A nanobody against Csa5

The target was the type I-A CRISPR-associated protein Csa5 from Desulfurococcales.

Target sequence: MFEPIVSILAYLGSQKDYSYIDRLGNAIDEISIMEALRDAVRSFITICEKPESKCPSIDFQELDKSLNTLLAVISSKPREQVIKMARELSLKAYAKIKTFETSQAGG

Starting nanobody, numbered sequentially along the chain: EVQLVESGGGLVQPGGSLRLSCAASGGTISRYIIGWFRQAPGKEREFVAAIDLRYGTTAYADSVKGRFTISADNSKNTAYLQMNSLKPEDTAVYYCAKWFRGDSTDWGQGTLVTVSS

Backbone model:
Amino acid sequence: MFEPIVSILAYLGSQKDYSYIDRLGNAIDEISIMEALRDAVRSFITICEKPESKCPSIDFQELDKSLNTLLAVISSKPREQVIKMARELSLKAYAKIKTFETSQAGG
Amino acid sequence: EVQLVESGGGLVQPGGSLRLSCAASGGTISRYIIGWFRQAPGKEREFVAAIDLRYGTTAYADSVKGRFTISADNSKNTAYLQMNSLKPEDTAVYYCAKWFRGDSTDWGQGTLVTVSS
Repeated sequence: MFEPIVSILAYLGSQKDYSYIDRLGNAIDEISIMEALRDAVRSFITICEKPESKCPSIDFQELDKSLNTLLAVISSKPREQVIKMARELSLKAYAKIKTFETSQAGG
Repeated sequence: EVQLVESGGGLVQPGGSLRLSCAASGGTISRYIIGWFRQAPGKEREFVAAIDLRYGTTAYADSVKGRFTISADNSKNTAYLQMNSLKPEDTAVYYCAKWFRGDSTDWGQGTLVTVSS
């Protein structure tokens, strides 16, 4: 459902920018969530316009669908449900990053 | 220094259930994220389930949603993974992990789950 958003967040975190994941996980209102998502997508586009970047392939039609679904939830659901959803997205992004940390410290 | 010890793995028939435990020592699990990951032979490690103990928020891989439940007991400093309706494709070494934000991750040594007739 929200996989393109999770992929963008996880990519930014893999580049050591955890700020958007943390803003989502600590959000207290809808505006903070919308701003974190907007800023994350903007940052992803800026980074991935560079020719040397190794960015994940994102289906922009799926991304647009995911963002529209999120906006509908944000505008129609109680605040606590919206915050819970933001925390779930943050948690999934961290989990995706951690799958790449396995056994790399081996000697 | 935190140490994580997984237990509860074993051999189980398809359709069966197991409960994995992840006991922490040398530090608390409260206010951290605890996750379960698994790695089958010849495959990449994959996410299974996680819980953010600050808020009680959970997340699951699609392949286990509805069958697995992650929980924690802060008083016992232990997280659990209840695995129901097990399938042969759930066969893997299961790892418990603890982290906070982008900080370094503490990993357990793993417990083997085999689902076979």

All structures and outcomes here were computed, and no affinity was measured.

The first mutant changed binder threonine 57 to isoleucine and tryptophan 99 to tyrosine. According to the prediction, it bound far worse than the starting nanobody, which remained the working design. Thr57 in CDR2 had rested against target Arg87 and Glu88, and Trp99 in CDR3 against target Tyr94 and Lys98. The mutant could not be placed reliably. Tyrosine's smaller ring may have covered its patch less well, but this pair could not separate the changes.

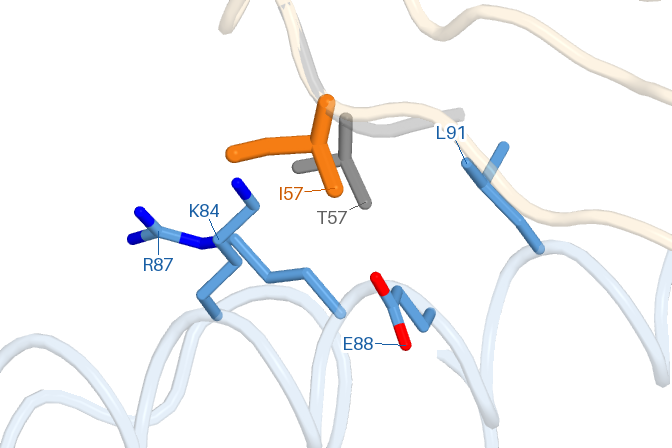
Threonine 57 to isoleucine beside target Lys84, Arg87, Glu88 and Leu91, with the old side chain gray, the new one orange and target residues blue. In every panel, a dashed line is a polar contact in that particular model; the text counts only contacts that most of the models share.

With threonine 57 changed to glutamate and arginine 101 to leucine, predicted binding was far weaker than for the working design. No dependable pose emerged. Glutamate may have been repelled by target Glu88, while leucine removed a positive charge that had lain against target Asp22.

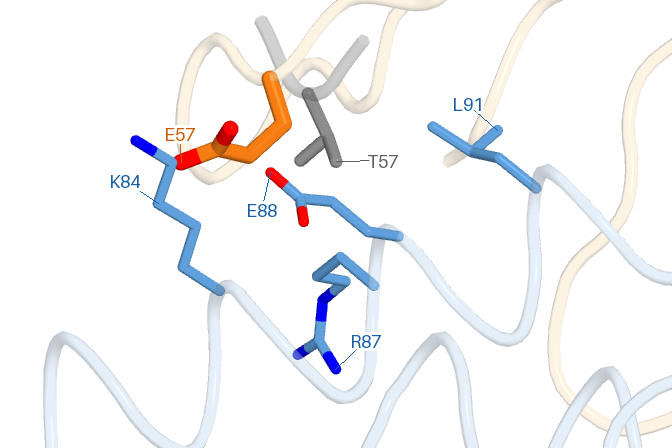
Threonine 57 to glutamate, with target Lys84, Arg87, Glu88 and Leu91.

The next mutant changed threonine 57 to arginine and threonine 58 to methionine. Judged against the working design, its modelled hold was far looser, and its position was uncertain. Thr58 had only grazed target Glu88 and Leu91. Both replacements were longer, and arginine may have put an unwelcome positive charge beside target Arg87.

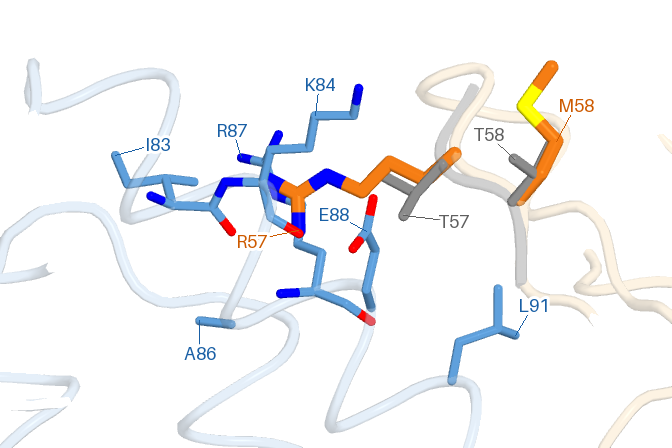
Threonine 57 to arginine and threonine 58 to methionine, overlaid on the earlier pose near target Arg87, Glu88 and Leu91.

Changing isoleucine 51 to serine and tyrosine 55 to phenylalanine, both in CDR2, was predicted to be highly detrimental. Ile51 had scarcely reached target Leu91, while Tyr55 had lain against target Arg87 and hydrogen-bonded to target Asn26. Phenylalanine lacked the hydroxyl, and serine removed hydrophobic bulk, but without a credible pose neither could be singled out.

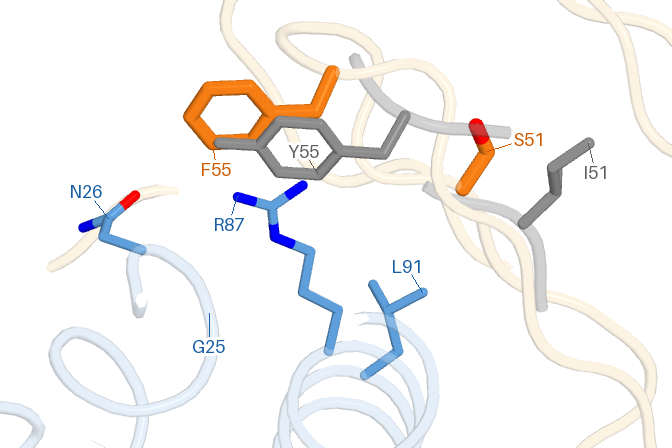
Tyrosine 55 to phenylalanine and isoleucine 51 to serine, with target Asn26, Arg87 and Leu91.

The mutant with alanine 50 changed to tryptophan and arginine 101 to aspartate was predicted to bind far worse than the working design. It had no settled pose. Ala50 in CDR2 had sat against target Leu91, where a large ring plausibly lacked room, and aspartate would have faced a like charge on target Asp22.

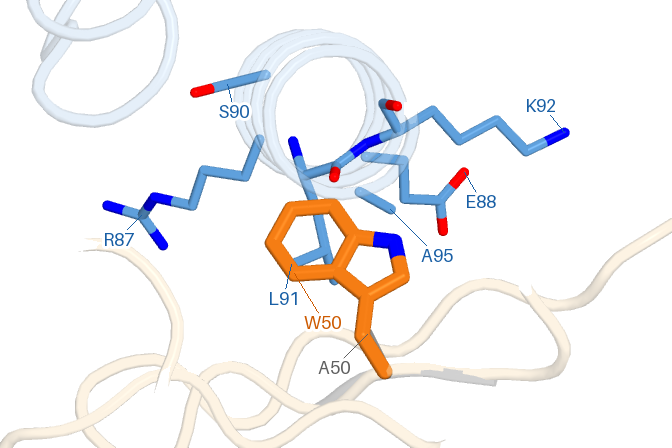
Alanine 50 to tryptophan, overlaid on the earlier pose near target Glu88, Leu91, Lys92 and Ala95.

With isoleucine 51 changed to threonine alone, computed binding was weaker than for the working design, and the pose was again uncertain. The faint original contact with target Leu91 did not explain this. Ile51 may have supported CDR2 from within the nanobody, a role for which a small polar side chain would be poorly suited.

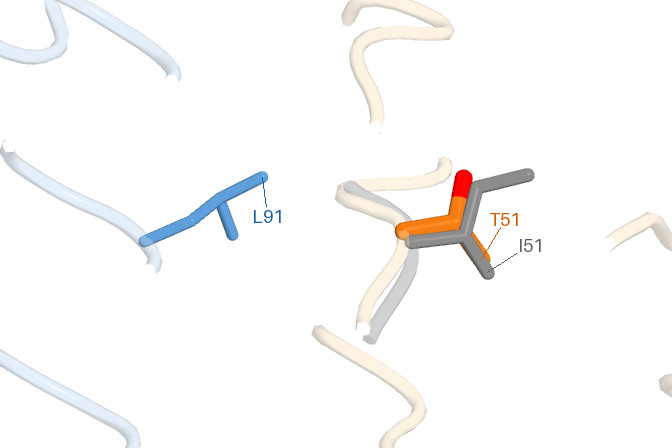
Isoleucine 51 to threonine, with target Leu91.

Another mutant changed isoleucine 33 to asparagine and arginine 101 to leucine. Its predicted hold was neither firmer nor looser than the working design's, and it was not kept. Asn33 in CDR1 still met target Leu91, and Leu101 still met target Asp22. The charge at 101 therefore seemed dispensable here, which made Glu57 the likelier problem in the earlier pair containing Leu101.

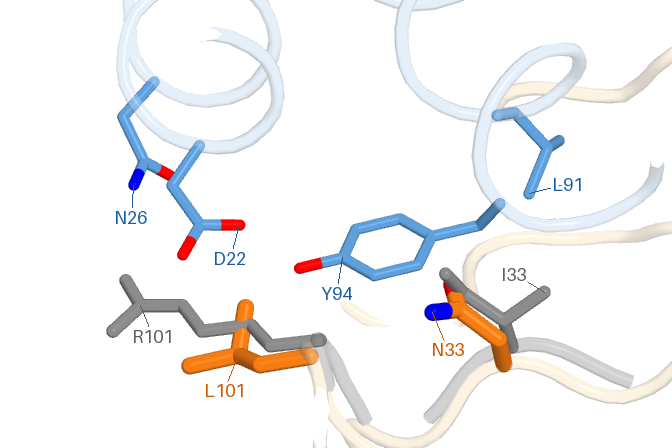
Arginine 101 to leucine and isoleucine 33 to asparagine, with target Asp22, Asn26, Leu91 and Tyr94.

Changing isoleucine 51 to leucine and glycine 102 to arginine was predicted to be beneficial, and this mutant became the working design. Leu51 stayed hydrophobic but had no consistent target contact. Gly102 in CDR3 had offered a backbone hydrogen bond to target Tyr94; Arg102 instead lay against target Tyr18 and formed a salt bridge with target Asp22. Binder Trp99 also reached target Ala95, and binder Arg101 gained hydrogen bonds to target Asn26 and, through the backbone, Lys98. Arginine's reach and charge offered a plausible explanation, although neither change was tested alone.

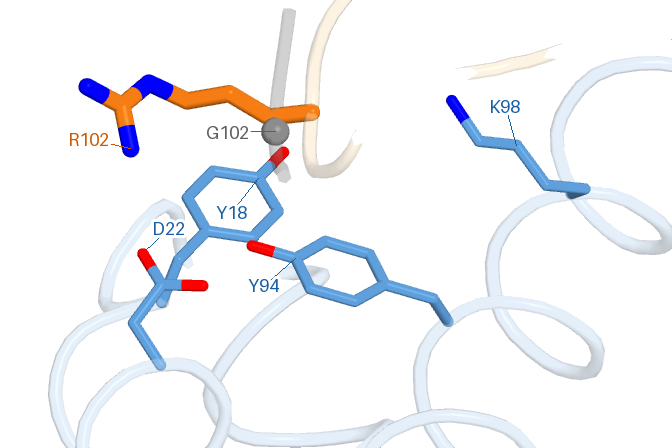
Glycine 102 to arginine, with target Tyr18, Asp22, Tyr94 and Lys98.

According to the prediction, changing arginine 101 to tyrosine made the new working design bind worse. Tyr101 kept the packing against target Tyr94 and the backbone bond to target Lys98 but lost the hydrogen bond to target Asn26. A new salt bridge between binder Asp62 and target Lys92 evidently did not compensate. Since leucine had been tolerated earlier, the rigid ring may have mattered as well as the lost bond.

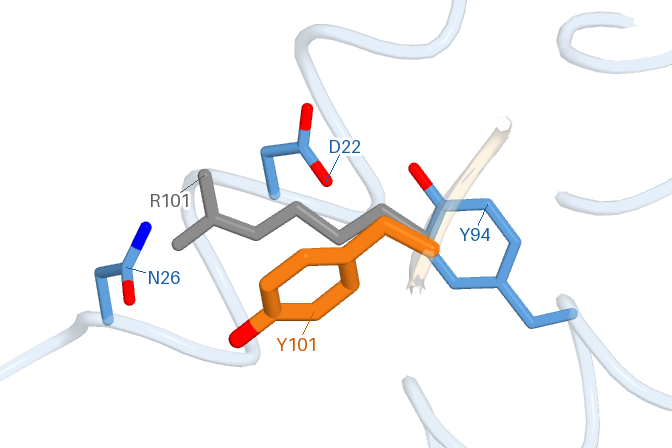
Arginine 101 to tyrosine, with target Asp22, Asn26 and Tyr94.

With aspartate 52 changed to serine and arginine 101 to glutamine, predicted binding was far weaker than for the working design. The mutant had no reliable placement. Asp52 in CDR2 had only brushed target Leu91 and may have helped shape its loop, while the shorter glutamine may have lost arginine's reach to target Asn26 and Tyr94.

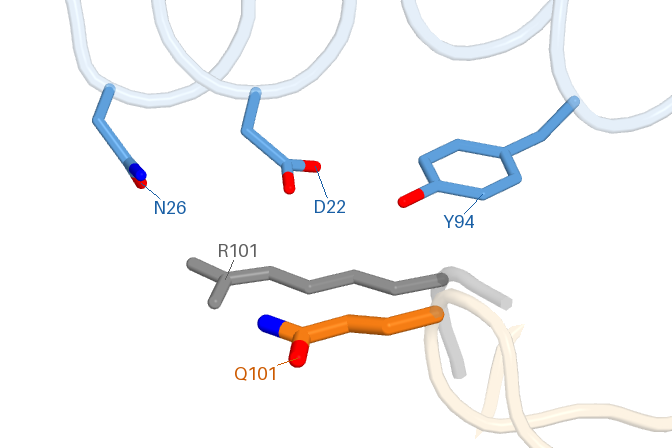
Arginine 101 to glutamine, with target Asp22, Asn26 and Tyr94.

A further mutant changed aspartate 52 to tryptophan and threonine 105 to glutamine. Its modelled hold was far looser than the working design's, with no trustworthy pose. Thr105 in CDR3 had hydrogen-bonded to target Lys98. Glutamine may have been too long to preserve that geometry, or tryptophan may have crowded CDR2 near target Leu91.

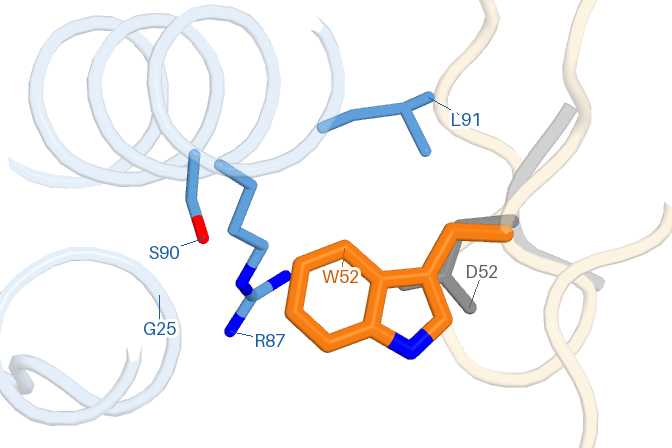
Aspartate 52 to tryptophan, with target Gly25, Arg87, Ser90 and Leu91.

Changing aspartate 103 to serine and threonine 105 to asparagine was predicted to be highly detrimental, and the complex could not be modelled with confidence. Both original CDR3 residues had hydrogen-bonded to target Lys98, Asp103 through the backbone. Serine could in principle keep that bond, so a lost negative charge near the lysine, a lost threonine hydroxyl or an altered loop might have been responsible.

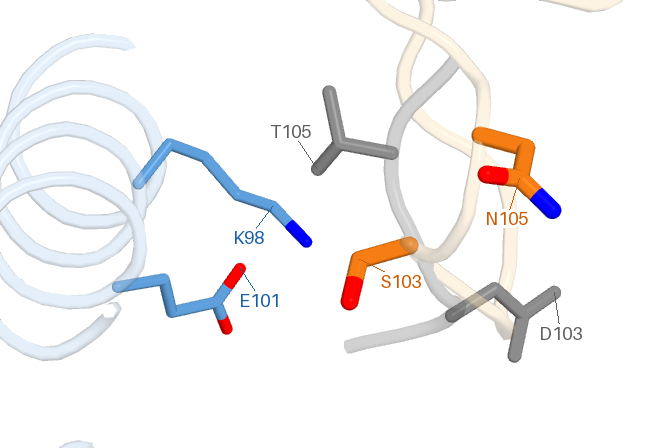
Threonine 105 to asparagine and aspartate 103 to serine, overlaid on the earlier pose near target Lys98 and Glu101.

The mutant with only threonine 57 changed to isoleucine was predicted to bind no differently from the working design and was set aside. Ile57 kept the contacts with target Arg87 and Glu88 and added target Lys84, apparently without benefit. This pointed to Tyr99 as the problem in the first mutant, although the background had since changed.

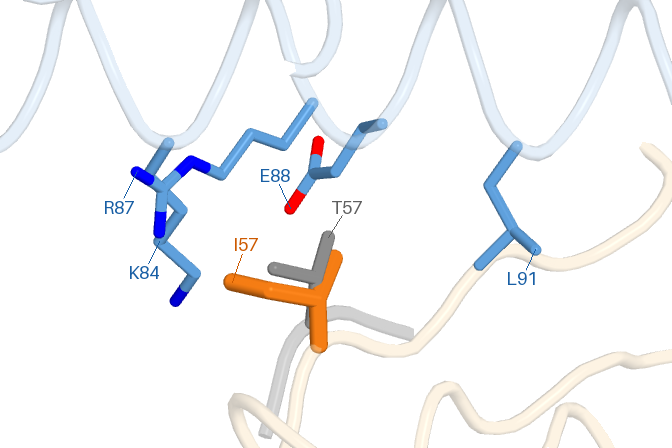
Threonine 57 to isoleucine, with target Lys84, Arg87, Glu88 and Leu91.

With arginine 54 changed to glutamate and tyrosine 55 to asparagine, computed binding was stronger than for the working design, and both changes were carried forward. By then Arg54 had only glancing contact with target Asn26, and Glu54 had no lasting target contact. Asn55 lay against target Arg87, as tyrosine had, while binder Arg101 lost its bond to target Asn26 in this model. These contacts did not explain the gain. A more negative CDR2 tip may have suited the nearby target Arg87.

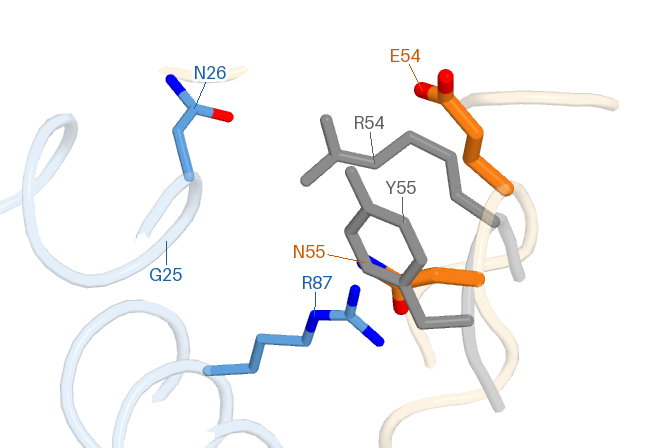
Tyrosine 55 to asparagine and arginine 54 to glutamate, with target Gly25, Asn26 and Arg87.

The next mutant changed isoleucine 33 to valine. Judged against the working design, its predicted hold was firmer, and it became the new working design. Val33 still sat against target Leu91, and binder Trp99 gained packing against target Tyr94. Trimming the side chain while keeping it hydrophobic may have let the surfaces settle together more closely.

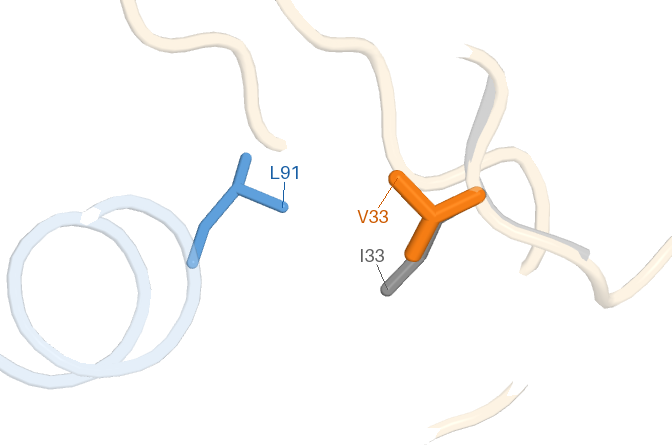
Isoleucine 33 to valine, with target Leu91.

Applied to this working design, threonine 57 to isoleucine was again predicted to be neutral and was not kept. Ile57 retained target Arg87 and Glu88 but exchanged target Leu91 for Lys84, while binder Asn55 lost its contact with target Arg87. The extra bulk seemed to redistribute the packing without improving it.

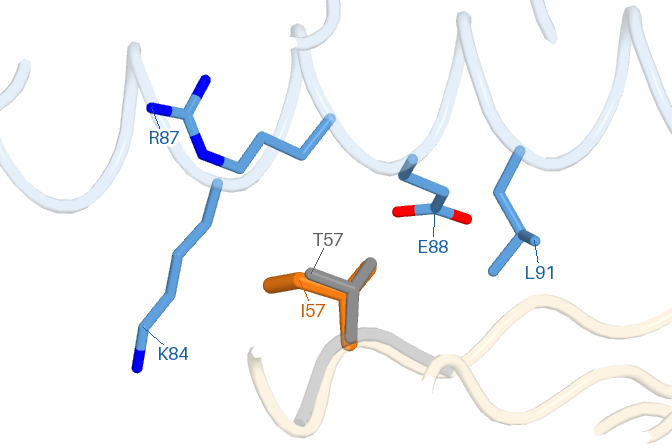
Threonine 57 to isoleucine, with target Lys84, Arg87, Glu88 and Leu91.

The mutant with alanine 50 changed to valine and arginine 101 to tyrosine was predicted to bind far worse than the working design. Tyr101 kept the backbone bond to target Lys98 but lost the packing on target Tyr94 and the bond to target Asn26, which Arg101 had regained. Val50 still met target Leu91, and binder Asp52 now did too, but binder Ala59 lost that contact and binder Asn55 left target Arg87. Binder Lys65 also came close to the like-charged target Lys92. Tyrosine had already been unfavorable alone, and valine may have added to the damage by displacing CDR2.

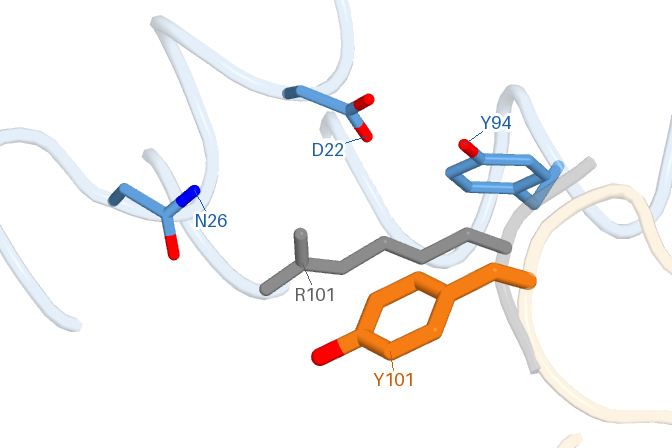
Arginine 101 to tyrosine, with target Asp22, Asn26 and Tyr94.

The best design overall carried Val33, Leu51, Glu54, Asn55 and Arg102. It was predicted to bind far better than the starting nanobody, with a confidently modelled interface.

Final sequence: EVQLVESGGGLVQPGGSLRLSCAASGGTISRYVIGWFRQAPGKEREFVAALDLENGTTAYADSVKGRFTISADNSKNTAYLQMNSLKPEDTAVYYCAKWFRRDSTDWGQGTLVTVSS

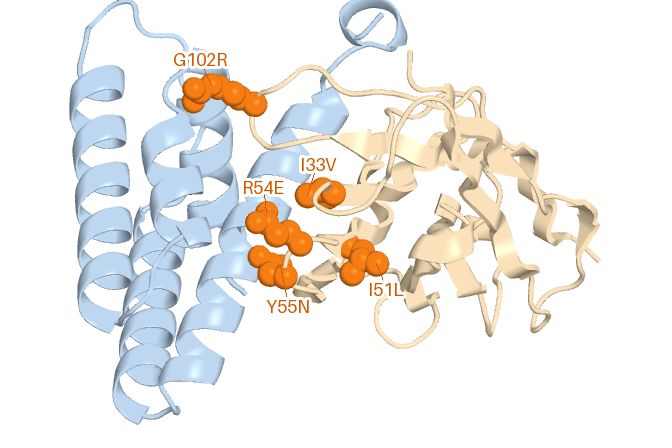
The final complex, with the target pale blue, the binder pale orange and side chains that differ from the start shown as orange spheres.

The predictions favored compact side chains around target Leu91, supplied by binder Val33, Ala50, Thr57 and Ala59. Binder position 57 also lay against target Arg87 and Glu88 and accepted threonine or isoleucine. Binder aromatics covered the next stretch of helix: Trp99 met target Tyr94, Ala95 and Lys98, framework Phe37 met target Ala95, Lys98 and Thr99, and framework Phe47 met target Ala95. The framework pair was never varied.

In CDR3, the predictions favored binder Arg101 reaching target Asn26 and Tyr94, and binder Arg102 against target Tyr18, although its salt bridge to target Asp22 was absent from the final model. Binder Arg101, Asp103 and Thr105 hydrogen-bonded to target Lys98, with Thr105 also bonding to target Glu101. In CDR2, they favored a large hydrophobic residue at 51 and the Glu54 and Asn55 pair.

The clearest changes to avoid were threonine at binder position 51 and tyrosine at 101. Larger residues at 50, charges at 57 and replacements of Asp52, Trp99, Asp103 or Thr105 were also disfavored by the predictions, though only ever in combination with another change.